# Side-chain replacements in a minibinder directed at a bacterial pyridoxamine 5'-phosphate oxidase family protein

The target, a bacterial protein of the pyridoxamine 5'-phosphate oxidase family, has the sequence: MATWAEFAHDDPDLAERARALLYRSGSGEALLATVRGETPPRIHPIAVAVIDDGLYAFILPSPKLTDLEGDGRFALHSYPDPRVPHELQIRGRVRRVDPNKQAALAKTWPFDVGSSPAFEFLIENLVIGVRADRQSWPPRYSSWPRRRNLS

The starting design, a minibinder of 93 residues, has the sequence: GEFEDITKEEAKKILKENNVESYIDFKELGLDSEDATYKAMRDENGKVIALKLKSKDYKVNVILFPDGKFHIFVQTKDGHVYLIDDDSTRLVQ

Predicted structure:
Amino acid sequence: MATWAEFAHDDPDLAERARALLYRSGSGEALLATVRGETPPRIHPIAVAVIDDGLYAFILPSPKLTDLEGDGRFALHSYPDPRVPHELQIRGRVRRVDPNKQAALAKTWPFDVGSSPAFEFLIENLVIGVRADRQSWPPRYSSWPRRRNLS
Amino acid sequence: GEFEDITKEEAKKILKENNVESYIDFKELGLDSEDATYKAMRDENGKVIALKLKSKDYKVNVILFPDGKFHIFVQTKDGHVYLIDDDSTRLVQ
Repeated sequence: MATWAEFAHDDPDLAERARALLYRSGSGEALLATVRGETPPRIHPIAVAVIDDGLYAFILPSPKLTDLEGDGRFALHSYPDPRVPHELQIRGRVRRVDPNKQAALAKTWPFDVGSSPAFEFLIENLVIGVRADRQSWPPRYSSWPRRRNLS
Repeated sequence: GEFEDITKEEAKKILKENNVESYIDFKELGLDSEDATYKAMRDENGKVIALKLKSKDYKVNVILFPDGKFHIFVQTKDGHVYLIDDDSTRLVQ
């Protein structure tokens, strides 16, 4: 698994495209799926940020926090925009951000996170699908780590 | 920049000048009350780039982008956070 920085260093063009999909509204946002053991997964929208080449979120008190603390597996999906038929999926594991870094992240966060923990998303795999328009099929896929394919 | 205190009247003027006044109901959000606070951050040219509006039950962060776009984050007392832009309102926490 890799940090965003390691991903971005290895494939800077794909990282730029992935960041754009997280920030398509102007602020970082995504749908987050969490799991805990054999319990059914949860899905919910969150704010995310790419800061100092790490991908982060604060998770306020909630059942998804329990999932991340007890398990740590995640999936992120870009927030859908029907006008732009592109999608981003990221899967991996989170790790807790240390207190000094958490304090620094909180200063830049767009809302008050209080003492809620911050997590870093570590990337196991990432996929971007692109369609020329809403009527086009199939999407053209790019993945990281790279897979053998037609592209 | 740093956040500096401003008056309610100045906050309303800034919101109107930036075409975001209709997205923020001061009465509904308790921002007319005497315990509400209002802060603005300005860039080096004195242009307002962010506002923090706070009442007993709501925290409202306004981000003003150079191209005239905006984001408004409304945090409720129960911990939910909503992002408002010109297109939609959506939960982000």

The site on the target combines strand residues (Glu29, Pro45 to Ala47, Phe58) with loop residues (Tyr23 to Ser27, Leu60, Tyr79, Arg83, Pro110 to Asp112, Ser116). The binder addresses it mainly through strands 3 to 6. All structures and binding outcomes described here are computed, and none has been measured.

Replacements are always in the binder. Each mutant is made from, and compared with, the reference, meaning the best design so far. The starting design is the first reference.

1. Arg90Leu weakens predicted binding. In the reference, Arg90 on strand 6 forms a salt bridge with the target's Glu29, donates a hydrogen bond to its Ser25 and lies against its Tyr79. Leucine is shorter and can supply neither the charge nor the hydrogen bond, which probably accounts for the loss. The mutant cannot be placed reliably on the target, so the contacts of the leucine itself are unknown.

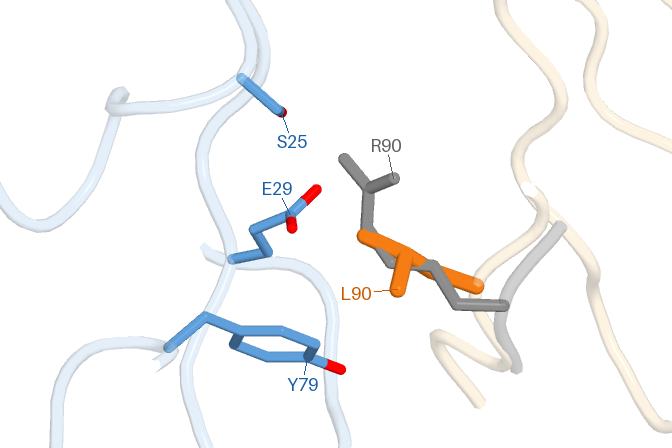
Arg90Leu beside the target's Ser25, Glu29 and Tyr79, with the old side chain in gray, the new one in orange and target residues in blue. Each close-up shows one of several predicted models, with close polar atoms joined by dashes; the discussion ignores those that don't recur across predictions.

2. The mutant combining His71Leu, Val81Thr, Asp85His and Gln93Val is a poorer predicted binder. His71, on strand 4, hydrogen-bonds to the target's Ser25 backbone and Ser27, which leucine cannot do. Val81, on strand 5, touches the target's Phe111, where threonine would introduce a hydroxyl into a nonpolar contact. Gln93, on strand 6, bonds to the backbone of the target's Phe58 and rests on its Leu60 and Phe111, while Asp85 has no lasting partner. The mutant's binding mode is uncertain, and no single replacement can be blamed.

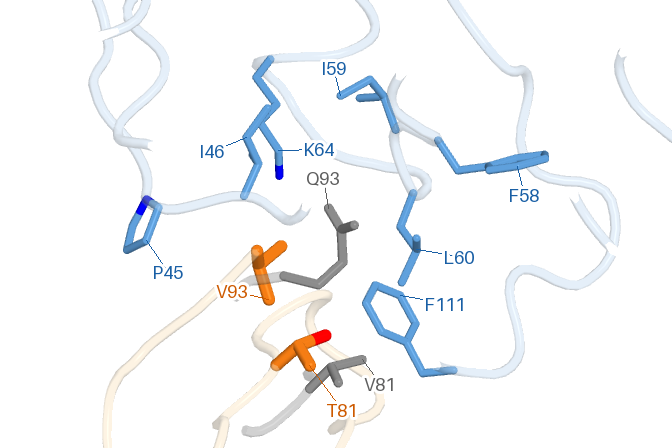
Gln93Val and Val81Thr, with target residues including Phe58, Leu60 and Phe111.

3. For Val81Arg, Asp85Glu, Arg90Phe and Leu91Val together, the predicted effect is negative. No dependable complex emerges, so the explanation rests on the old contacts. Phenylalanine cannot maintain the salt bridge to the target's Glu29, arginine brings a long, charged side chain to the target's Phe111, and valine shortens the strand 6 residue that meets the target's Pro45. Any of these could contribute.

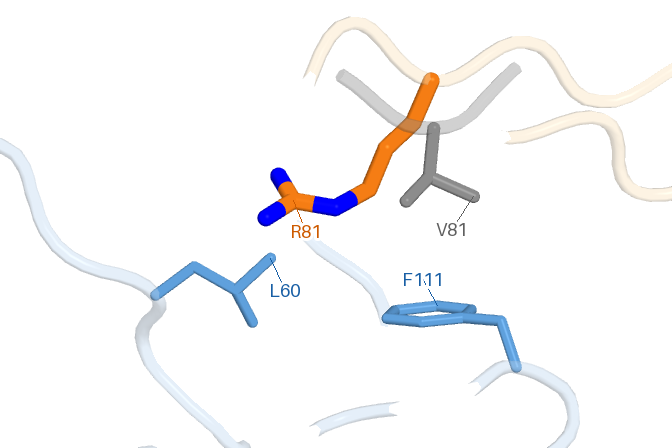
Val81Arg near the target's Leu60 and Phe111, with the mutant laid onto the reference pose.

4. Predicted binding is weaker with Phe73Ile, Gln75Asn, Gly79Leu and Val81Tyr. On strand 4, Phe73 lies against the target's Pro110 and Phe111, and Gln75 reaches the backbone of its Asp112. The replacements remove the ring from the first and shorten the second. On strand 5, they add bulk at Gly79, which only grazes the target's Leu60, and at Val81. The fit around the target's Phe111 may be spoiled, although the mutant's position is too uncertain to show this.

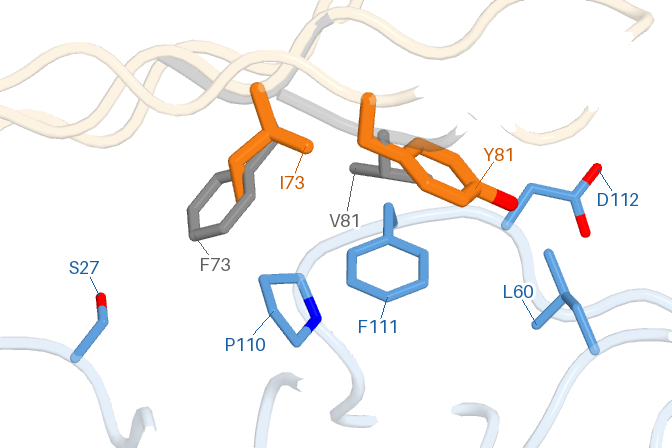
Val81Tyr and Phe73Ile, laid onto the reference pose, near the target's Ser27, Leu60 and Pro110 to Asp112.

5. Val92Asn with Gln93Leu gives a poorer predicted binder. Val92 pairs with the target's Ala47 through a hydrogen bond between the backbones. Asparagine could in principle keep this bond, but it favors a strand conformation less than valine does. Leucine lacks the amide with which Gln93 reaches the target's Phe58 backbone. Either change might loosen the end of strand 6, but the model offers no trustworthy arrangement in which to check.

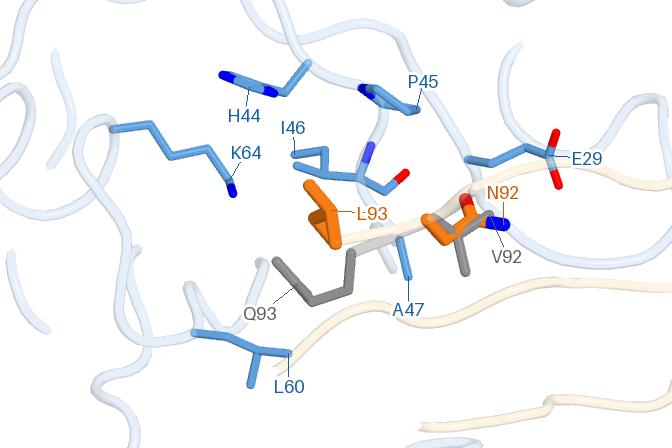
Gln93Leu and Val92Asn, with target residues including Pro45, Ile46, Ala47 and Leu60.

6. With His71Asn, predicted binding is much stronger. Histidine lies across the target's Ser25, Gly26 and Ser27, bonding to the Ser25 backbone and to Ser27. Asparagine keeps those hydrogen bonds and also reaches the Ser27 backbone. In addition, the binder's Phe65 now meets the target's Gly26, and the binder's Phe73 meets its Ser27. A compact amide, able to both donate and accept hydrogen bonds, seems to suit this loop and to let the neighboring rings approach. This mutant becomes the reference.

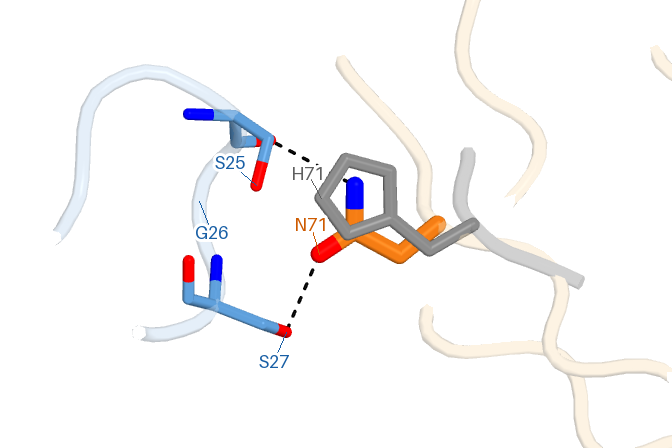
His71Asn beside the target's Ser25, Gly26 and Ser27.

7. The predicted effect of Lys59Met, Phe65Tyr, Phe73Met and Leu91Gln is strongly negative. Methionine at 59, on strand 3, cannot form the lysine's salt bridge with the target's Asp112. Methionine at 73 substitutes a flexible chain for the ring that spans the target's Ser27, Pro110 and Phe111. The other replacements add polarity next to the target's Gly26 and Pro45. The mutant has no well-defined placement, and the individual effects cannot be separated.

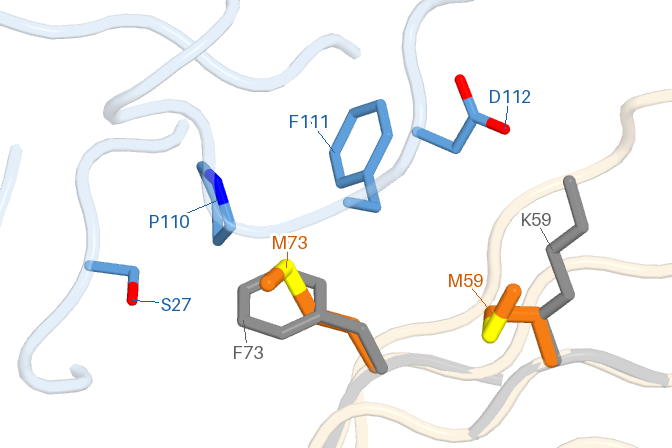
Phe73Met and Lys59Met, laid onto the reference pose, near the target's Ser27 and Pro110 to Asp112.

8. Lys59Trp makes the design a poorer predicted binder. The salt bridge with the target's Asp112 disappears, and the tryptophan only brushes that residue. A large ring that finds so little to lie against may be awkward to accommodate here, although this mutant alone cannot distinguish the cost of bulk from that of lost charge.

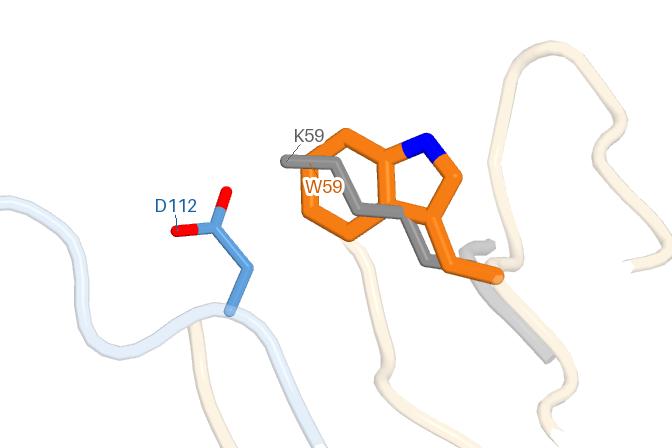
Lys59Trp beside the target's Asp112.

9. Predicted binding is much weaker for the mutant carrying Lys59Arg, Phe65Tyr, Arg90Lys and Leu91Phe. Arg59 and Lys90 preserve the salt bridges to the target's Asp112 and Glu29. Tyr65 adds hydrogen bonds to the target's Gly26 backbone and Ser27, and Phe91 stays on the target's Pro45 while its backbone bonds to the target's Tyr79. The binder's Lys90 and Asp85 also bond to the target's Ser25. These contacts do not explain the result, and they show that conservative replacements with extra hydrogen bonds need not improve a prediction.

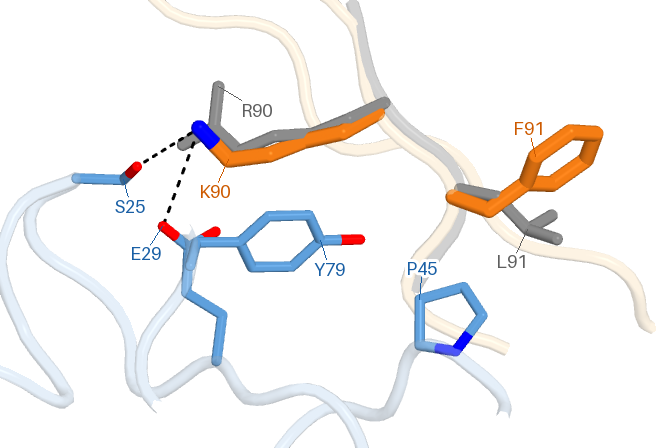
Arg90Lys and Leu91Phe with the target's Ser25, Glu29, Pro45 and Tyr79.

10. Lys59Asn leaves predicted binding essentially unchanged. Asparagine gives up the salt bridge to the target's Asp112 and makes no persistent contact in its place. The bridge therefore appears dispensable, which suggests that tryptophan in mutant 8 suffers from its size or hydrophobicity more than from the missing charge. The reference keeps Lys59.

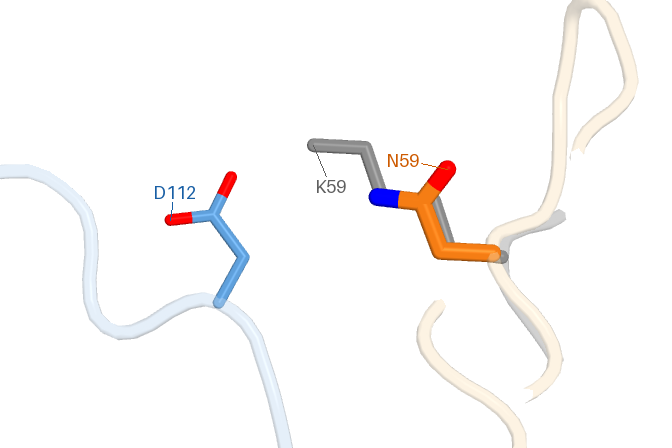
Lys59Asn beside the target's Asp112.

11. Ile72Val with Asp86Lys yields a better predicted binder. Position 72, on strand 4, has no regular contact with the target before or after. Asp86, in a loop, has none either, and the lysine brings a positive charge near the target's Arg83, which would ordinarily be unfavorable. The contacts do not account for the gain, and neither replacement can be credited separately. Both pass into the new reference.

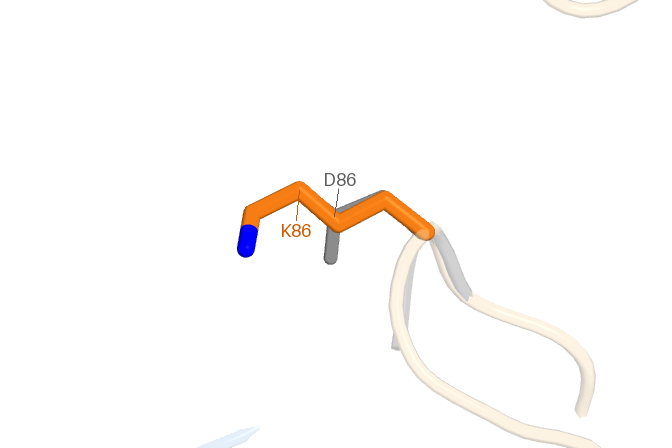
Asp86Lys, with no target residue close enough to be drawn.

12. Phe70Ile and Phe73Gly have a large negative predicted effect. Position 70 gives up only a marginal contact with the target's Ser25. At 73, the ring that meets the target's Ser27, Pro110 and Phe111 is gone, and glycine scarcely reaches Pro110. The binder shifts, losing the hydrogen bonds from Asn61 to the target's Pro110 backbone and from Asn71 to its Ser25 backbone, along with the contact between Phe65 and its Gly26. The binder's Asn61 settles against Pro110 and Phe111 instead, and its Ile63 against the target's Thr108. Removal of the ring is the likelier cause, although it is not tested alone.

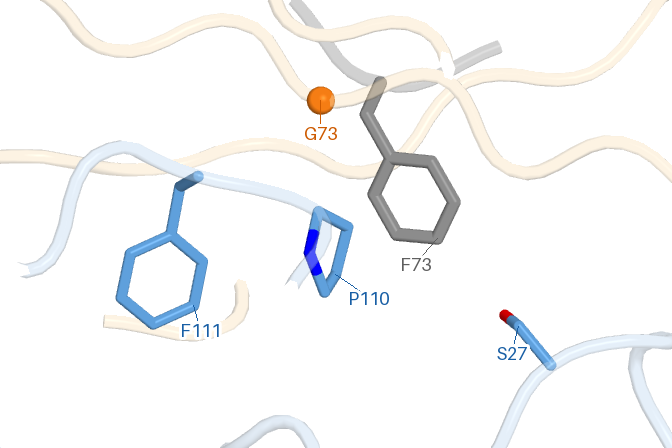
Phe73Gly with the target's Ser27, Pro110 and Phe111.

13. Predicted binding is stronger with Leu29Tyr, Lys56Pro, Lys69Arg and Ser88Gly. The loop positions 29 and 56 and the strand 6 position 88 remain without sustained target contacts. On strand 4, Arg69 donates a hydrogen bond to the backbone of the target's Arg24, which the lysine does not. The longer reach of arginine is a plausible source of the gain, but the other replacements could act through the binder's own fold. All four are carried forward in the reference.

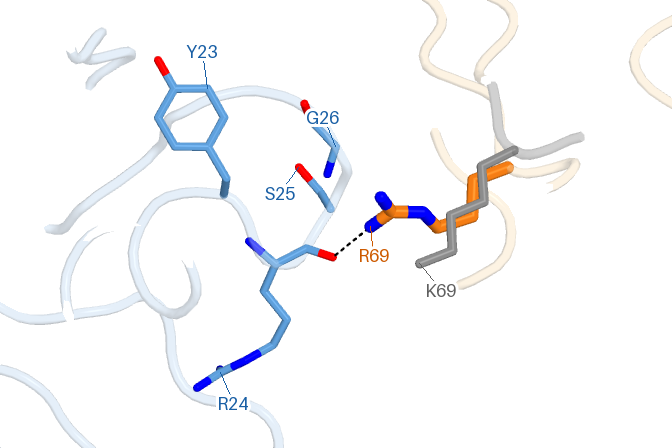
Lys69Arg beside the target's Tyr23, Arg24, Ser25 and Gly26.

14. The mutant with Asn61Met, Phe73Met, Leu83Met and Lys86Asp is a poorer predicted binder. Met61, on strand 3, touches the target's Pro110 but loses the hydrogen bond to its backbone. Met73 also touches Pro110, without reaching the target's Ser27 or Phe111. Met83, like the leucine, only skims the target. Asp86 removes the like-charge pairing with the target's Arg83, and the binder's Gln93 regains a bond to the target's Phe58 backbone that the current reference lacks. The losses at 61 and 73 may outweigh these apparent benefits.

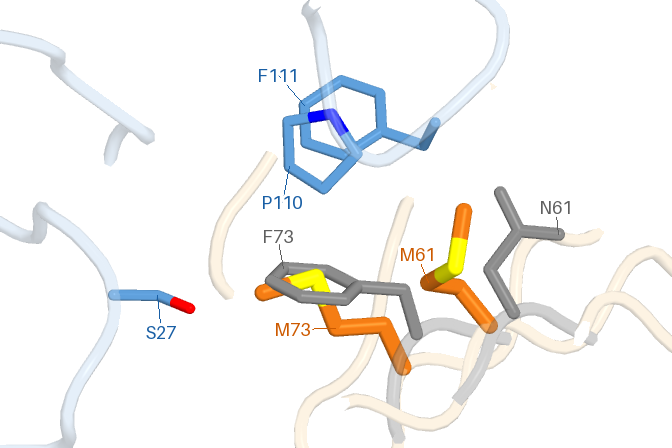
Phe73Met and Asn61Met with the target's Ser27, Pro110 and Phe111.

15. Arg90Met makes predicted binding much weaker. Methionine still lies against the target's Glu29 and Tyr79, and the binder's Val92 gains a contact with the target's Ile46, but the salt bridge is lost. Together with mutant 1, this suggests that nonpolar contact cannot substitute for a positive charge facing Glu29. Charge does not guarantee a good prediction, however, since mutant 9 keeps the bridge with lysine among its other changes.

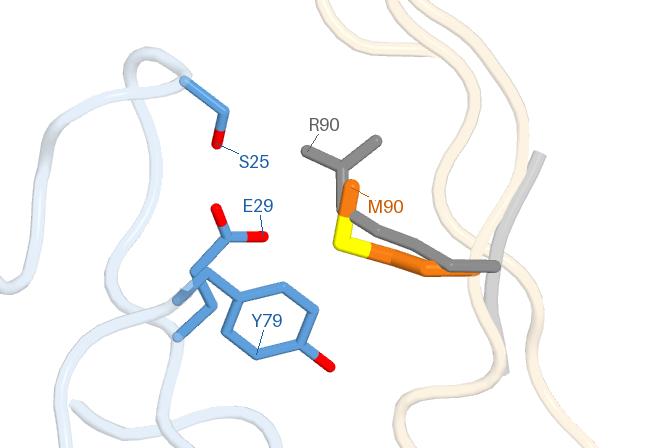
Arg90Met with the target's Ser25, Glu29 and Tyr79.

16. For Phe73Ala with Gln93Leu, the predicted effect is strongly negative. Alanine is too small to span the target's Ser27, Pro110 and Phe111, and leucine alters the side chain that rests on its Leu60 and Phe111. Both replacements thus affect partners of Phe111, which may be why the binder no longer finds a reliable position. Their separate contributions are unknown.

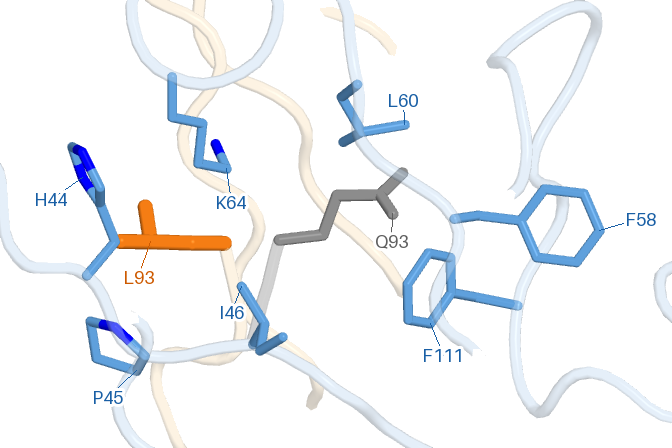
Gln93Leu, with target residues including Phe58, Leu60 and Phe111.

The best design overall is mutant 13, which carries Leu29Tyr, Lys56Pro, Lys69Arg, His71Asn, Ile72Val, Asp86Lys and Ser88Gly. It is a much better predicted binder than the starting design, and its interface is modelled with confidence. Its sequence is: GEFEDITKEEAKKILKENNVESYIDFKEYGLDSEDATYKAMRDENGKVIALKLKSPDYKVNVILFPDGRFNVFVQTKDGHVYLIDKDGTRLVQ

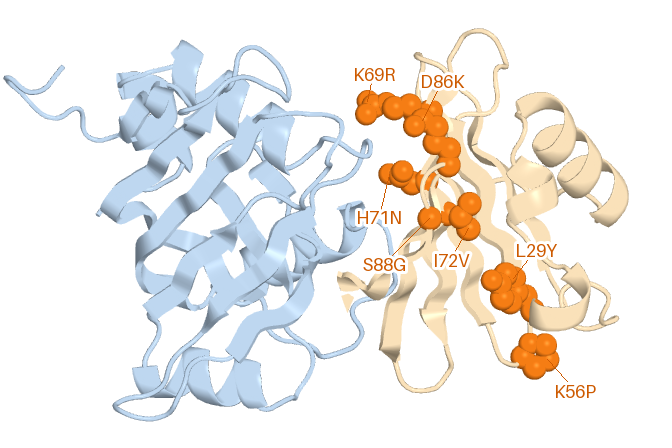
The whole final complex, with the target in pale blue, the binder in pale orange and the side chains that differ from the start as orange spheres.

For this target, the predictions most clearly favor two binder side chains, both supported by single replacements. One is asparagine at 71, a compact amide that bonds to the target's Ser25 to Ser27 loop. The other is arginine at 90, paired with the target's Glu29 and lying against its Tyr79. They also favor phenylalanine at 73, spanning the target's Ser27, Pro110 and Phe111. Every mutant that alters it is a poorer predicted binder, although each carries other replacements too.

The evidence for the surrounding positions is less direct. The favored design uses Arg69, Asn61 and Gln75 to bond to the target's backbone at Arg24, Pro110 and Asp112. Its Phe65, Val81, Leu91 and Gln93 cover the target's Gly26, Phe111, Pro45 and Leu60. Its Val92 pairs with the backbone of the target's Ala47, and its Asp87 forms a salt bridge with the target's Arg83. Position 59 tolerates either lysine or neutral asparagine.

The predictions argue against nonpolar side chains at 90, tryptophan at 59 and, more tentatively, smaller or nonaromatic residues at 73 and aliphatic ones at 93. They give no support to adding hydrogen bonds for their own sake.